Minibinder design against a bacterial glutathione transferase

The target was a bacterial glutathione transferase, possibly just one domain of it. The site was a mostly helical surface mixing hydrophobic and charged side chains, and the binder had 90 residues. Every structure and binding outcome described here was computed, not measured.

Target sequence: FYRVQREYLEELYPDTAIYPKDIQARARARQIQAWLRSDLVALRTERPTDVIFIQPKSTPLSEEGKKAAEKLFFVAEKLLASDAEFLFGSWSIVDAELALMLQRLIQNGDAVSERLKNYALQQWQRPSVQKWLALRHK

Starting binder: HDEEEIEELIEALKAAVSSGGDDDVQDIIAKIAKEFRKIKKKKKEEEEDEEEVEEALIRIMRQFPRILAQVYGDDAQEVIVLIFILLPPK

Predicted complex (target, then binder):
């Protein structure tokens, strides 16, 4: 399903619109995207996107949830070193995906560093992201 | 069955865009995006080999980006990608 959607979007919109142009950066972007979709299971379970679109969760993170959040922060901080606005110099879909993962914690009031809060806020202010969020809230 | 509902919504969207009903347009777009999320969740959970569902989604996806370009202008490409590619809720 994802592969078919991607192949079709490439016919309508070149990949360079949503992924980095540089081959190494594009491979890294896909690696991060795959990681966000497959790992951090406890975090995704305990802080589902319902936190963003419906209401916060009152239950504290479990030990597994805390470990998943710590892993997210460690990786995100390394990826965003030097106060970068974007993961790869310009916006890509992976910035929205990383920001969404962070927003699960931020909008629930869980502890997140100021660096990662600022990054996620900046991604959330993007006009396309705001238009997409308006669709999700309906 | 699910693709029929999306096709009906796309026809309603075309009519709403033609009539200039801005609130109706956004409501219909939101319903279409919700149906795509349901299909993505269902396909992921069922691990099914339904080429017919996939083909129907492709036909729908051909018309939807053109309509979104009329609604969102320069932002349409990113909005389309966010609708189709962003991670499932879980």
């Amino acid at each position: 399903f994802y592969r078919v959607q991607r192949e079709y979007l490439e016919e309508l919109y070149p990949d360079t619109a949503i992924y980095p142009k540089d081959i190494q950066a594009r491979a890294r972007a896909r690696q991060i995207q795959a990681w966000l979709r497959s790992d951090l299971v406890a975090l995704r379970t305990e802080r589902p996107t319902d936190v963003i679109f419906i209401q916060p969760k009152s239950t504290p993170l479990s030990e597994e949830g805390k470990k998943a959040a710590e892993k997210l922060f460690f990786v995100a901080e390394k990826l965003l070193a030097s106060d970068a606005e974007f993961l790869f110099g310009s916006w890509s879909i992976v910035d929205a995906e990383l920001a969404l993962m962070l927003q699960r914690l931020i909008q629930n009031g869980d502890a997140v560093s100021e660096r990662l809060k600022n990054y996620a806020l900046q991604q959330w202010q993007r006009p396309s992201v705001q238009k997409w969020l308006a669709l999700r809230h309906k | 069955h699910d693709e029929e509902e999306i096709e009906e919504l796309i026809e309603a969207l075309k009519a709403a865009v033609s009539s200039g009903g801005d609130d109706d347009v956004q409501d219909i777009i939101a319903k279409i995006a919700k149906e795509f999320r349901k299909i993505k969740k269902k396909k992921k959970e069922e691990e099914e080999d339904e080429e017919e569902v996939e083909e129907a989604l492709i036909r729908i996806m051909r018309q939807f980006p053109r309509i979104l370009a009329q609604v969102y202008g320069d932002d349409a490409q990113e909005v389309i990608v966010l609708i189709f590619i962003l991670l499932p809720p879980k």

In the starting model, the binder's second helix touched target F1, L135, R136 and K138, and its third followed the target's N-terminal helix. Its fourth helix and tail lay against target I18, I93, L100 and the stretch from R126 to L135. Each round made swaps in the working design, the best binder so far.

The first round tried Y72V in the third helix, where the tyrosine rested against target K131. Grafting it onto the starting binder greatly loosened its predicted grip. No reliable bound arrangement emerged. Valine probably could not replace the broad ring lying along the lysine's hydrocarbon stem.

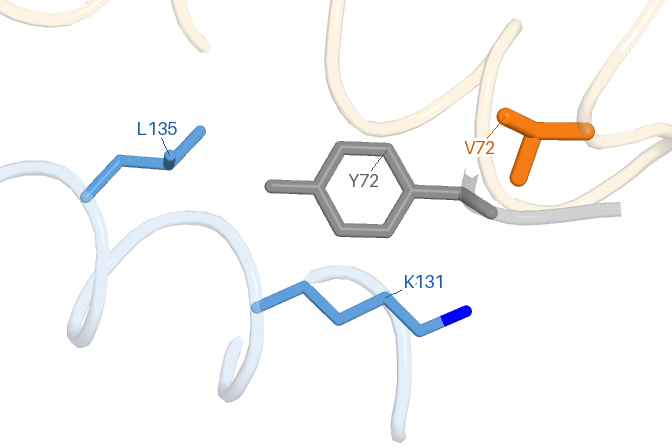
Y72V near target K131 and L135, with the old side chain gray, the new one orange and target residues blue. The close-ups each come from a single predicted structure, whose polar contacts are dashed; the description keeps to bonds found in a majority of the models.

Next came L57E+L82Q. L57, in the third helix, touched target F1, while L82, in the fourth, sat among target I93, S128, V129 and W132. The pair fell far short of the working design in the prediction, and the binder could not be placed with confidence. Burying a polar amide in that greasy pocket was a plausible cost, though L57E could have contributed.

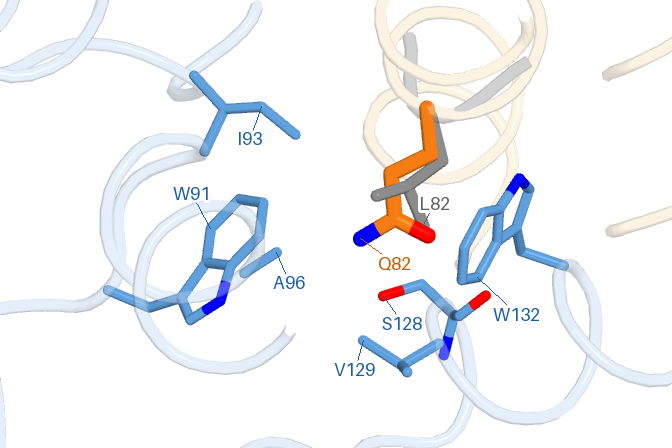
L82Q among target I93, S128, V129 and W132.

V79I+K90N changed a fourth-helix valine lying against target S128 and K131, and the terminal lysine, which grazed target R44 and R104. With these swaps in the binder, predicted affinity rose, and this became the working design. I79 kept the same partners, and N90 settled against target P48. A slightly fuller fit at 79 or less positive charge near the arginines could explain the gain.

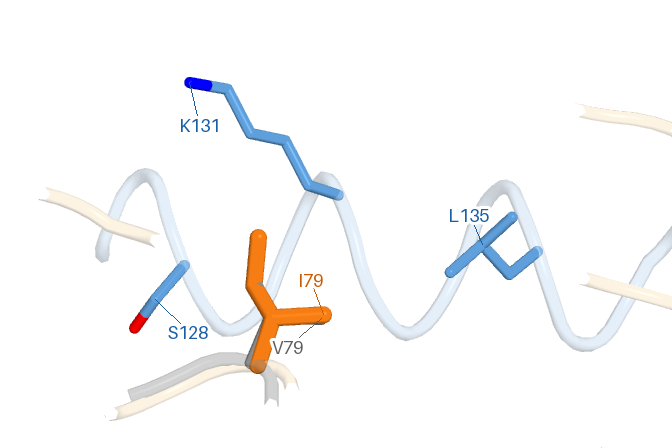
V79I beside target S128, K131 and L135.

D27N+A30R altered the second helix, where D27 formed a salt bridge with target K138 and A30 nestled against target L135 and K138. After these swaps, the binder was expected to bind far more loosely. It shifted on the target, N27 had no lasting partner, and R30 sat close to K138. Trading attraction for repulsion at that lysine was the likely problem.

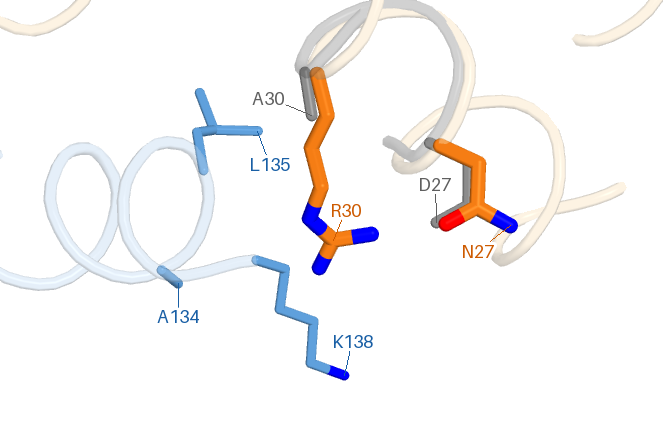
D27N+A30R near target A134, L135 and K138.

E54Q removed the charge from a loop glutamate that touched target F1. The prediction made this a much looser binder than the working design. Q54 lay against target V4 instead, and binder R62 met target Y8. These small changes did not explain so large a loss.

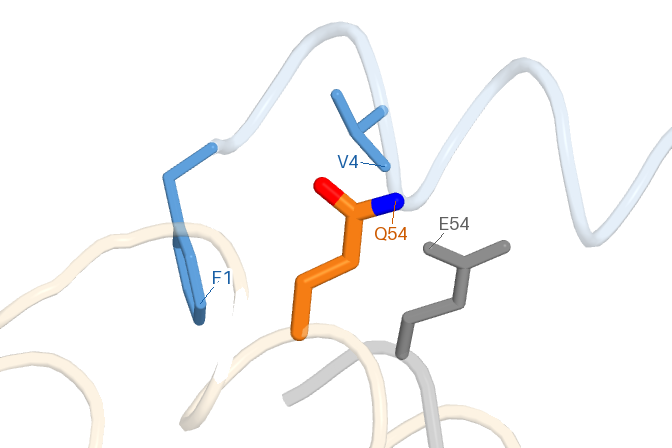
E54Q near target F1 and V4.

D27E+I79F lengthened the acid paired with target K138 and put a ring in place of the isoleucine against target S128 and K131. Introducing them sharply lowered predicted binding, leaving no dependable model of the complex. Since glutamate kept the charge, crowding by the ring seemed the likelier cause, but neither swap was tested alone.

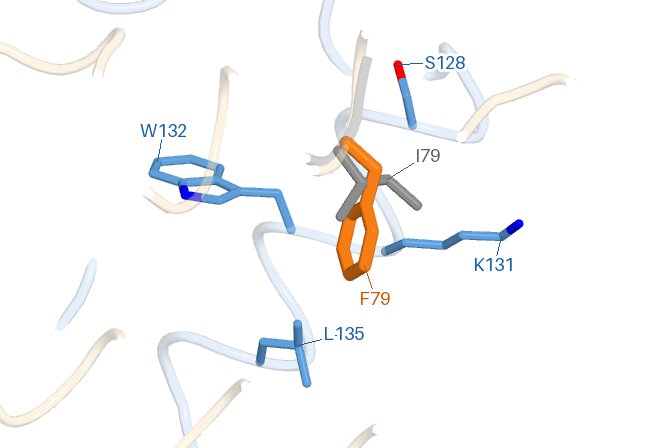
I79F beside target S128, K131, W132 and L135.

In E50D+V81W, the loop glutamate had touched target F1, and the fourth-helix valine had lain against target I18 and I93. Grafting the pair onto the working design left its modelled grip about the same, and it was not kept. D50 lost contact, while W81 reached target R6, L9, E10 and I18. The ring apparently found room by pointing away from I93.

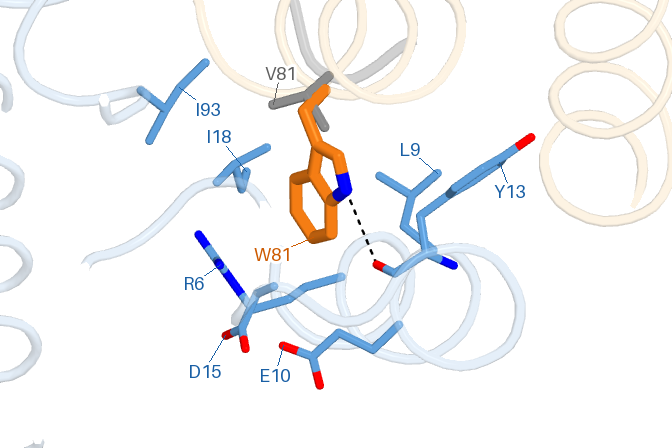
W81 of the V81W swap among target R6, L9, E10, I18 and I93.

D27R+L87E reversed the charge facing target K138 and replaced a tail leucine with no regular partner. The variant roughly matched the working design in the prediction and was set aside. R27 only brushed K138, but E87 lay against target W132 and formed a salt bridge with target R136. One ion pair may have made up for the other.

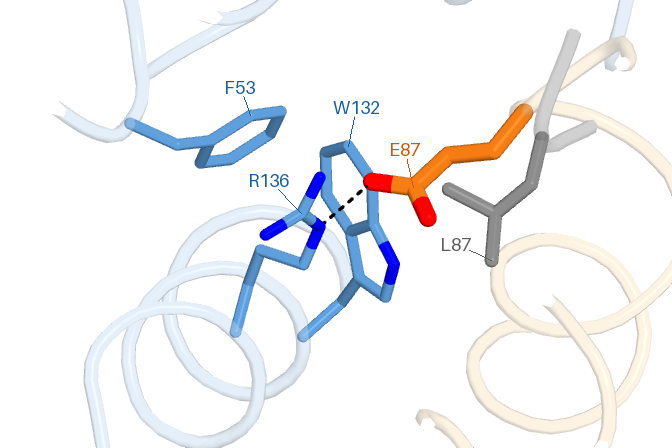
L87E near target F53, W132 and R136.

L57Y+P65L changed two third-helix residues: L57, by then only grazing target Q5, and P65, which touched target Y13. With both in place, computed affinity went up, and they entered the working design. Y57 lay against target F1, L65 met target Y8 and L9, and binder I39 and K40 also reached F1. Extra hydrophobic contact probably helped, as might removing a proline from a helix, though the two swaps could not be separated.

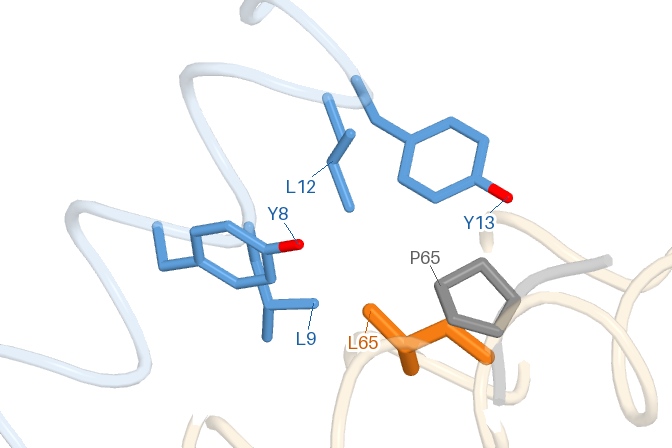
P65L beside target Y8, L9, L12 and Y13.

F36L+F84M replaced two rings, one in the second helix skimming target F1 and Q5, the other in the fourth against target L9. Afterward, the binder was predicted to bind much more loosely. L36 had no consistent contact, and M84 touched Q5 instead of L9. The rings may have supported both the binder's own packing and its fit against the target's first helix.

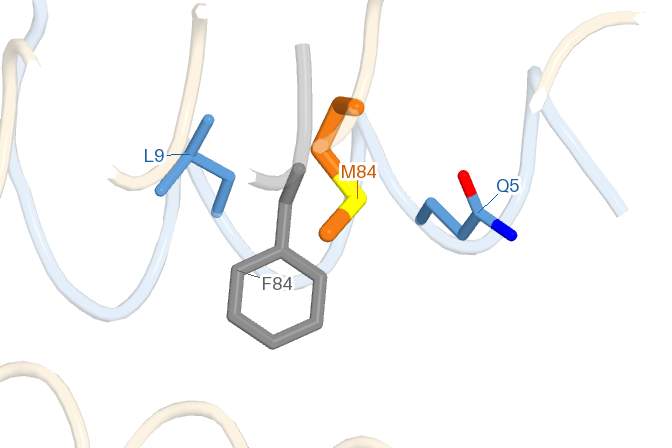
F84M near target Q5 and L9.

Q26E added a charge to a second-helix residue at the fringe of target L135 and K138. This made the binder neither tighter nor looser in the prediction, so it was dropped. E26 touched L135 and formed a salt bridge with target K131, but binder D75 lost its own bridge to that lysine. The new pairing seemed merely to replace the old.

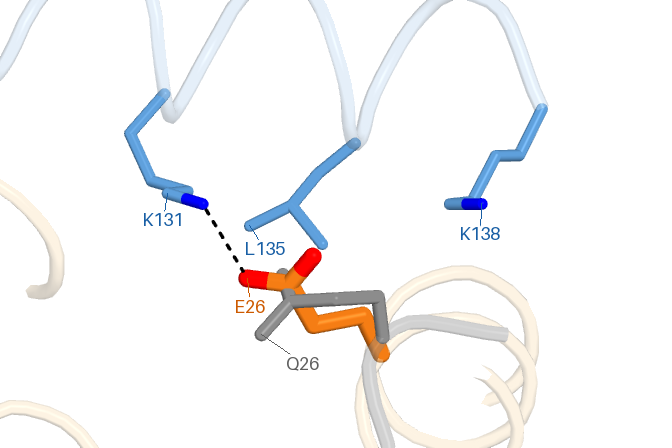
Q26E near target K131, L135 and K138.

V81A trimmed the valine against target I18 and I93. Introducing it raised predicted binding, and it was carried forward. A81 still touched both isoleucines. Alanine favors helices more than valine does and may have let this helix seat more comfortably. Since tryptophan had been tolerated here alongside E50D, a simple size limit was unlikely.

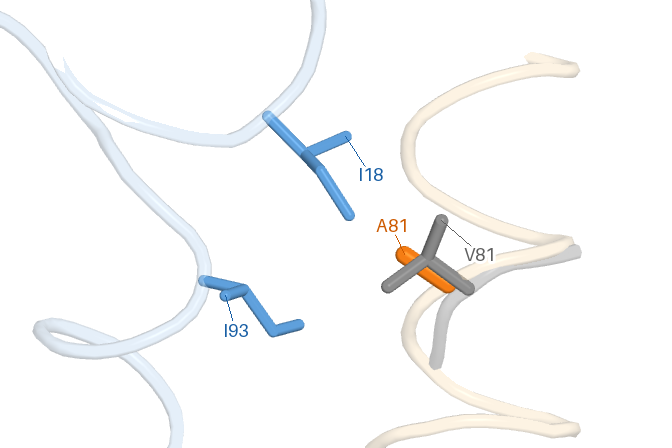
V81A against target I18 and I93.

K44Y+L86A changed a second-helix lysine outside the interface and a tail leucine surrounded by target A96, E97, L100 and W132. Adding them left the predicted grip essentially unchanged, and the working design stood. Y44 stayed clear of the target, and A86 made only glancing contacts. Binder L87 now met W132 and binder N90 hydrogen-bonded to target R44, so the tail may have compensated.

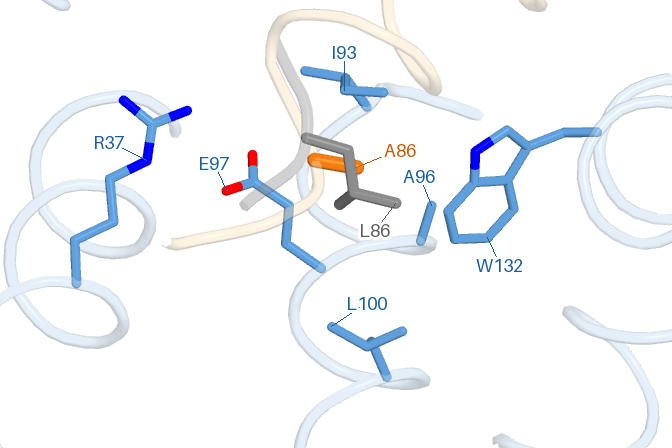
L86A near target I93, A96, E97, L100 and W132.

E35Q+R66G involved second- and third-helix residues with no lasting target partners. The variant was computed to be about level with the working design and was not adopted. Neither new residue engaged the target, which probably explained the indifference, although binder E50 gained a salt bridge with target R3.

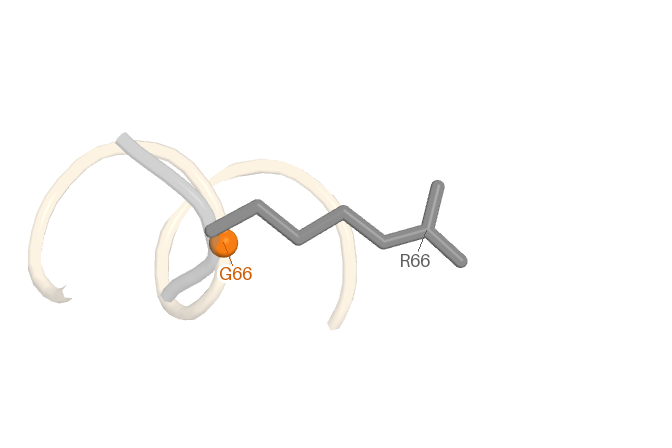
R66G, with no target residue close enough to be drawn.

R37M+K44Y revisited the noncontacting K44 and replaced binder R37, which lay in the second helix against the like-charged target R136. With this pair, predicted affinity fell. M37 scarcely reached R136, and Y44 again made no contact. Arginines can stack despite their charges, so lost packing may have outweighed any relief from repulsion.

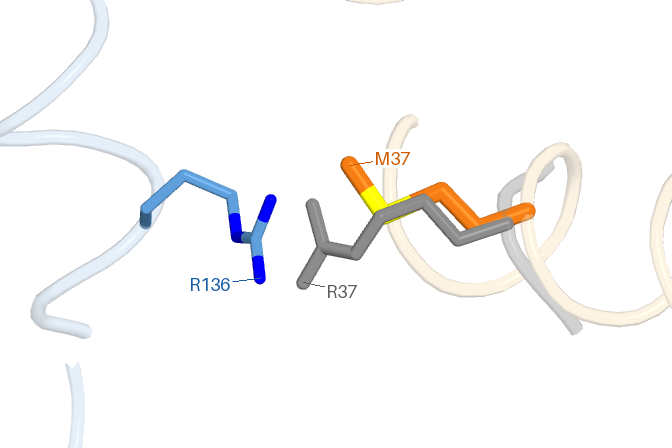
R37M near target R136.

I29Y+L82W enlarged the second-helix residue against target L135 and the leucine among target I93, S128, V129 and W132. After the change, the binder was expected to bind far more weakly, and no credible placement was found. Either ring might have overfilled its space, and the enclosed position 82 was the stronger suspect.

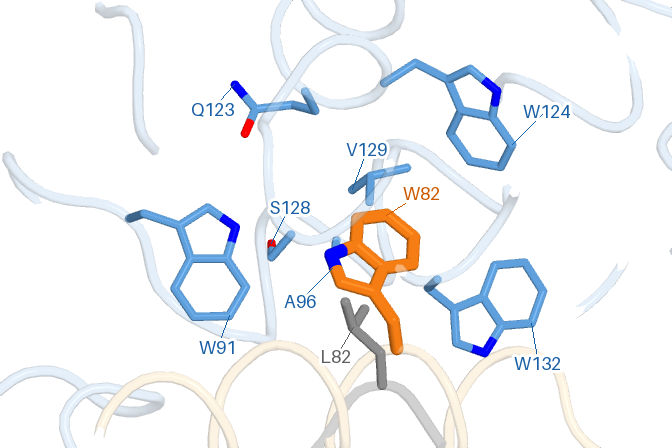
L82W among target W91, A96, S128, V129 and W132.

I79Y+F84Y put tyrosines on the fourth helix, where I79 touched target S128 and K131, and F84 now touched target Q5. The models made this a far looser binder than the working design. Y79 met target K131 and W132, while Y84 hydrogen-bonded to the backbone of Q5 and touched target Y8 and L9. However, the binder shifted and D75 lost its salt bridge with target K131. As with I79F, a ring at 79 may have pushed the helix out of place.

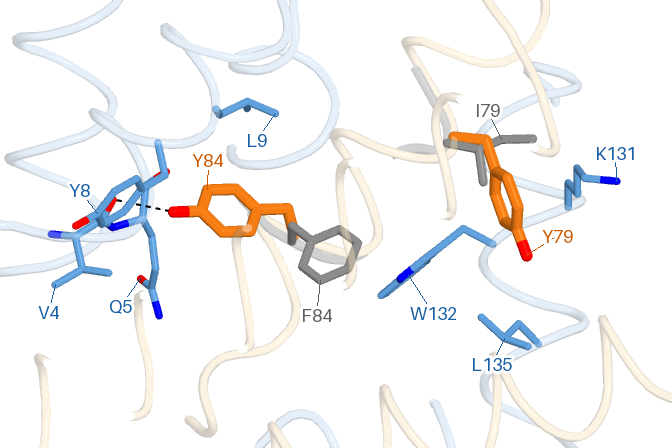
I79Y+F84Y with target Q5, Y8, L9, K131 and W132.

F84I changed only the phenylalanine against target Q5. Introducing it lowered predicted binding. I84 still touched Q5, but contacts dropped out between binder Y72 and target K131, binder A81 and target I93, and binder L86 and target A96. Phenylalanine's particular shape seemed to help position the surrounding interface.

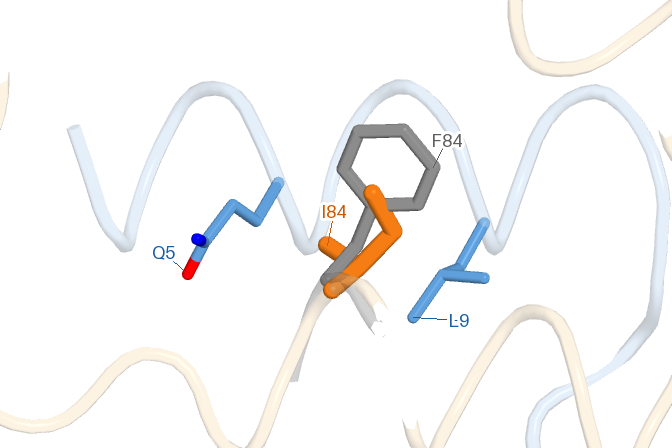
F84I near target Q5 and L9.

R37M was then tried alone, removing the arginine against target R136. Grafting it onto the working design loosened the modelled grip. M37 left R136 and merely brushed target Q5. This suggested that R37M was enough to account for the earlier loss with K44Y, and that the arginine was useful despite its charge.

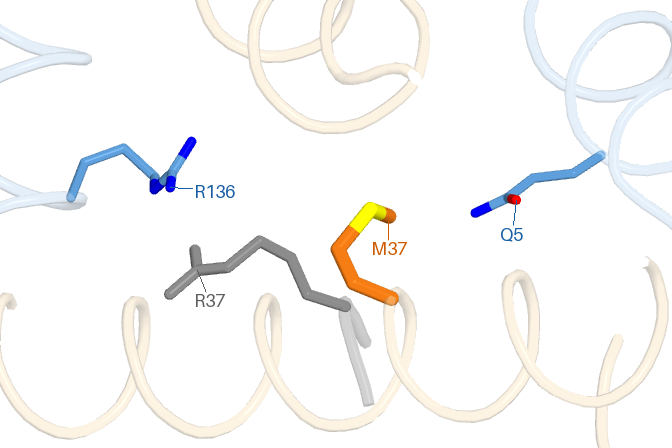
R37M with target Q5 and R136.

The best design overall carried L57Y+P65L+V79I+V81A+K90N. It was predicted to bind far better than the starting binder, with a confidently modelled interface.

Final binder: HDEEEIEELIEALKAAVSSGGDDDVQDIIAKIAKEFRKIKKKKKEEEEDEEEVEEAYIRIMRQFLRILAQVYGDDAQEIIALIFILLPPN

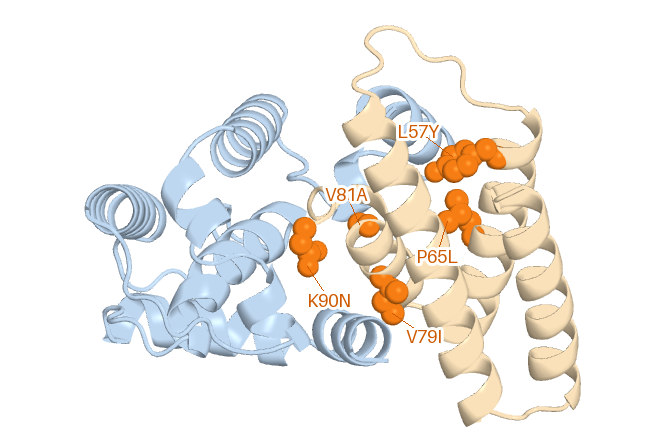
The final complex, with the target pale blue, the binder pale orange and side chains that differ from the start as orange spheres.

The predictions favored a binder whose fourth helix fitted the target with modest hydrophobic side chains: isoleucine at 79 against target S128 and K131, alanine at 81 against target I18 and I93, and leucine at 82 in the pocket by target V129 and W132. They also favored keeping Y72 along target K131, F84 by target Q5, R37 against target R136, and E54, whose role was unexplained. Leucine at 65, facing target L9 and L12, arrived with Y57, and N90, finally hydrogen-bonded to target T49 and D50, arrived with I79, so neither earned separate credit.

Binder D27, D75 and E78 paired with target K138, K131 and R126, but new salt bridges brought no clear predicted gain, and the tail tolerated changes at 86 and 87. On the evidence of paired swaps, the models argued against rings at 79, polar or bulky residues at 82, and positive charge at 30 without an acid at 27.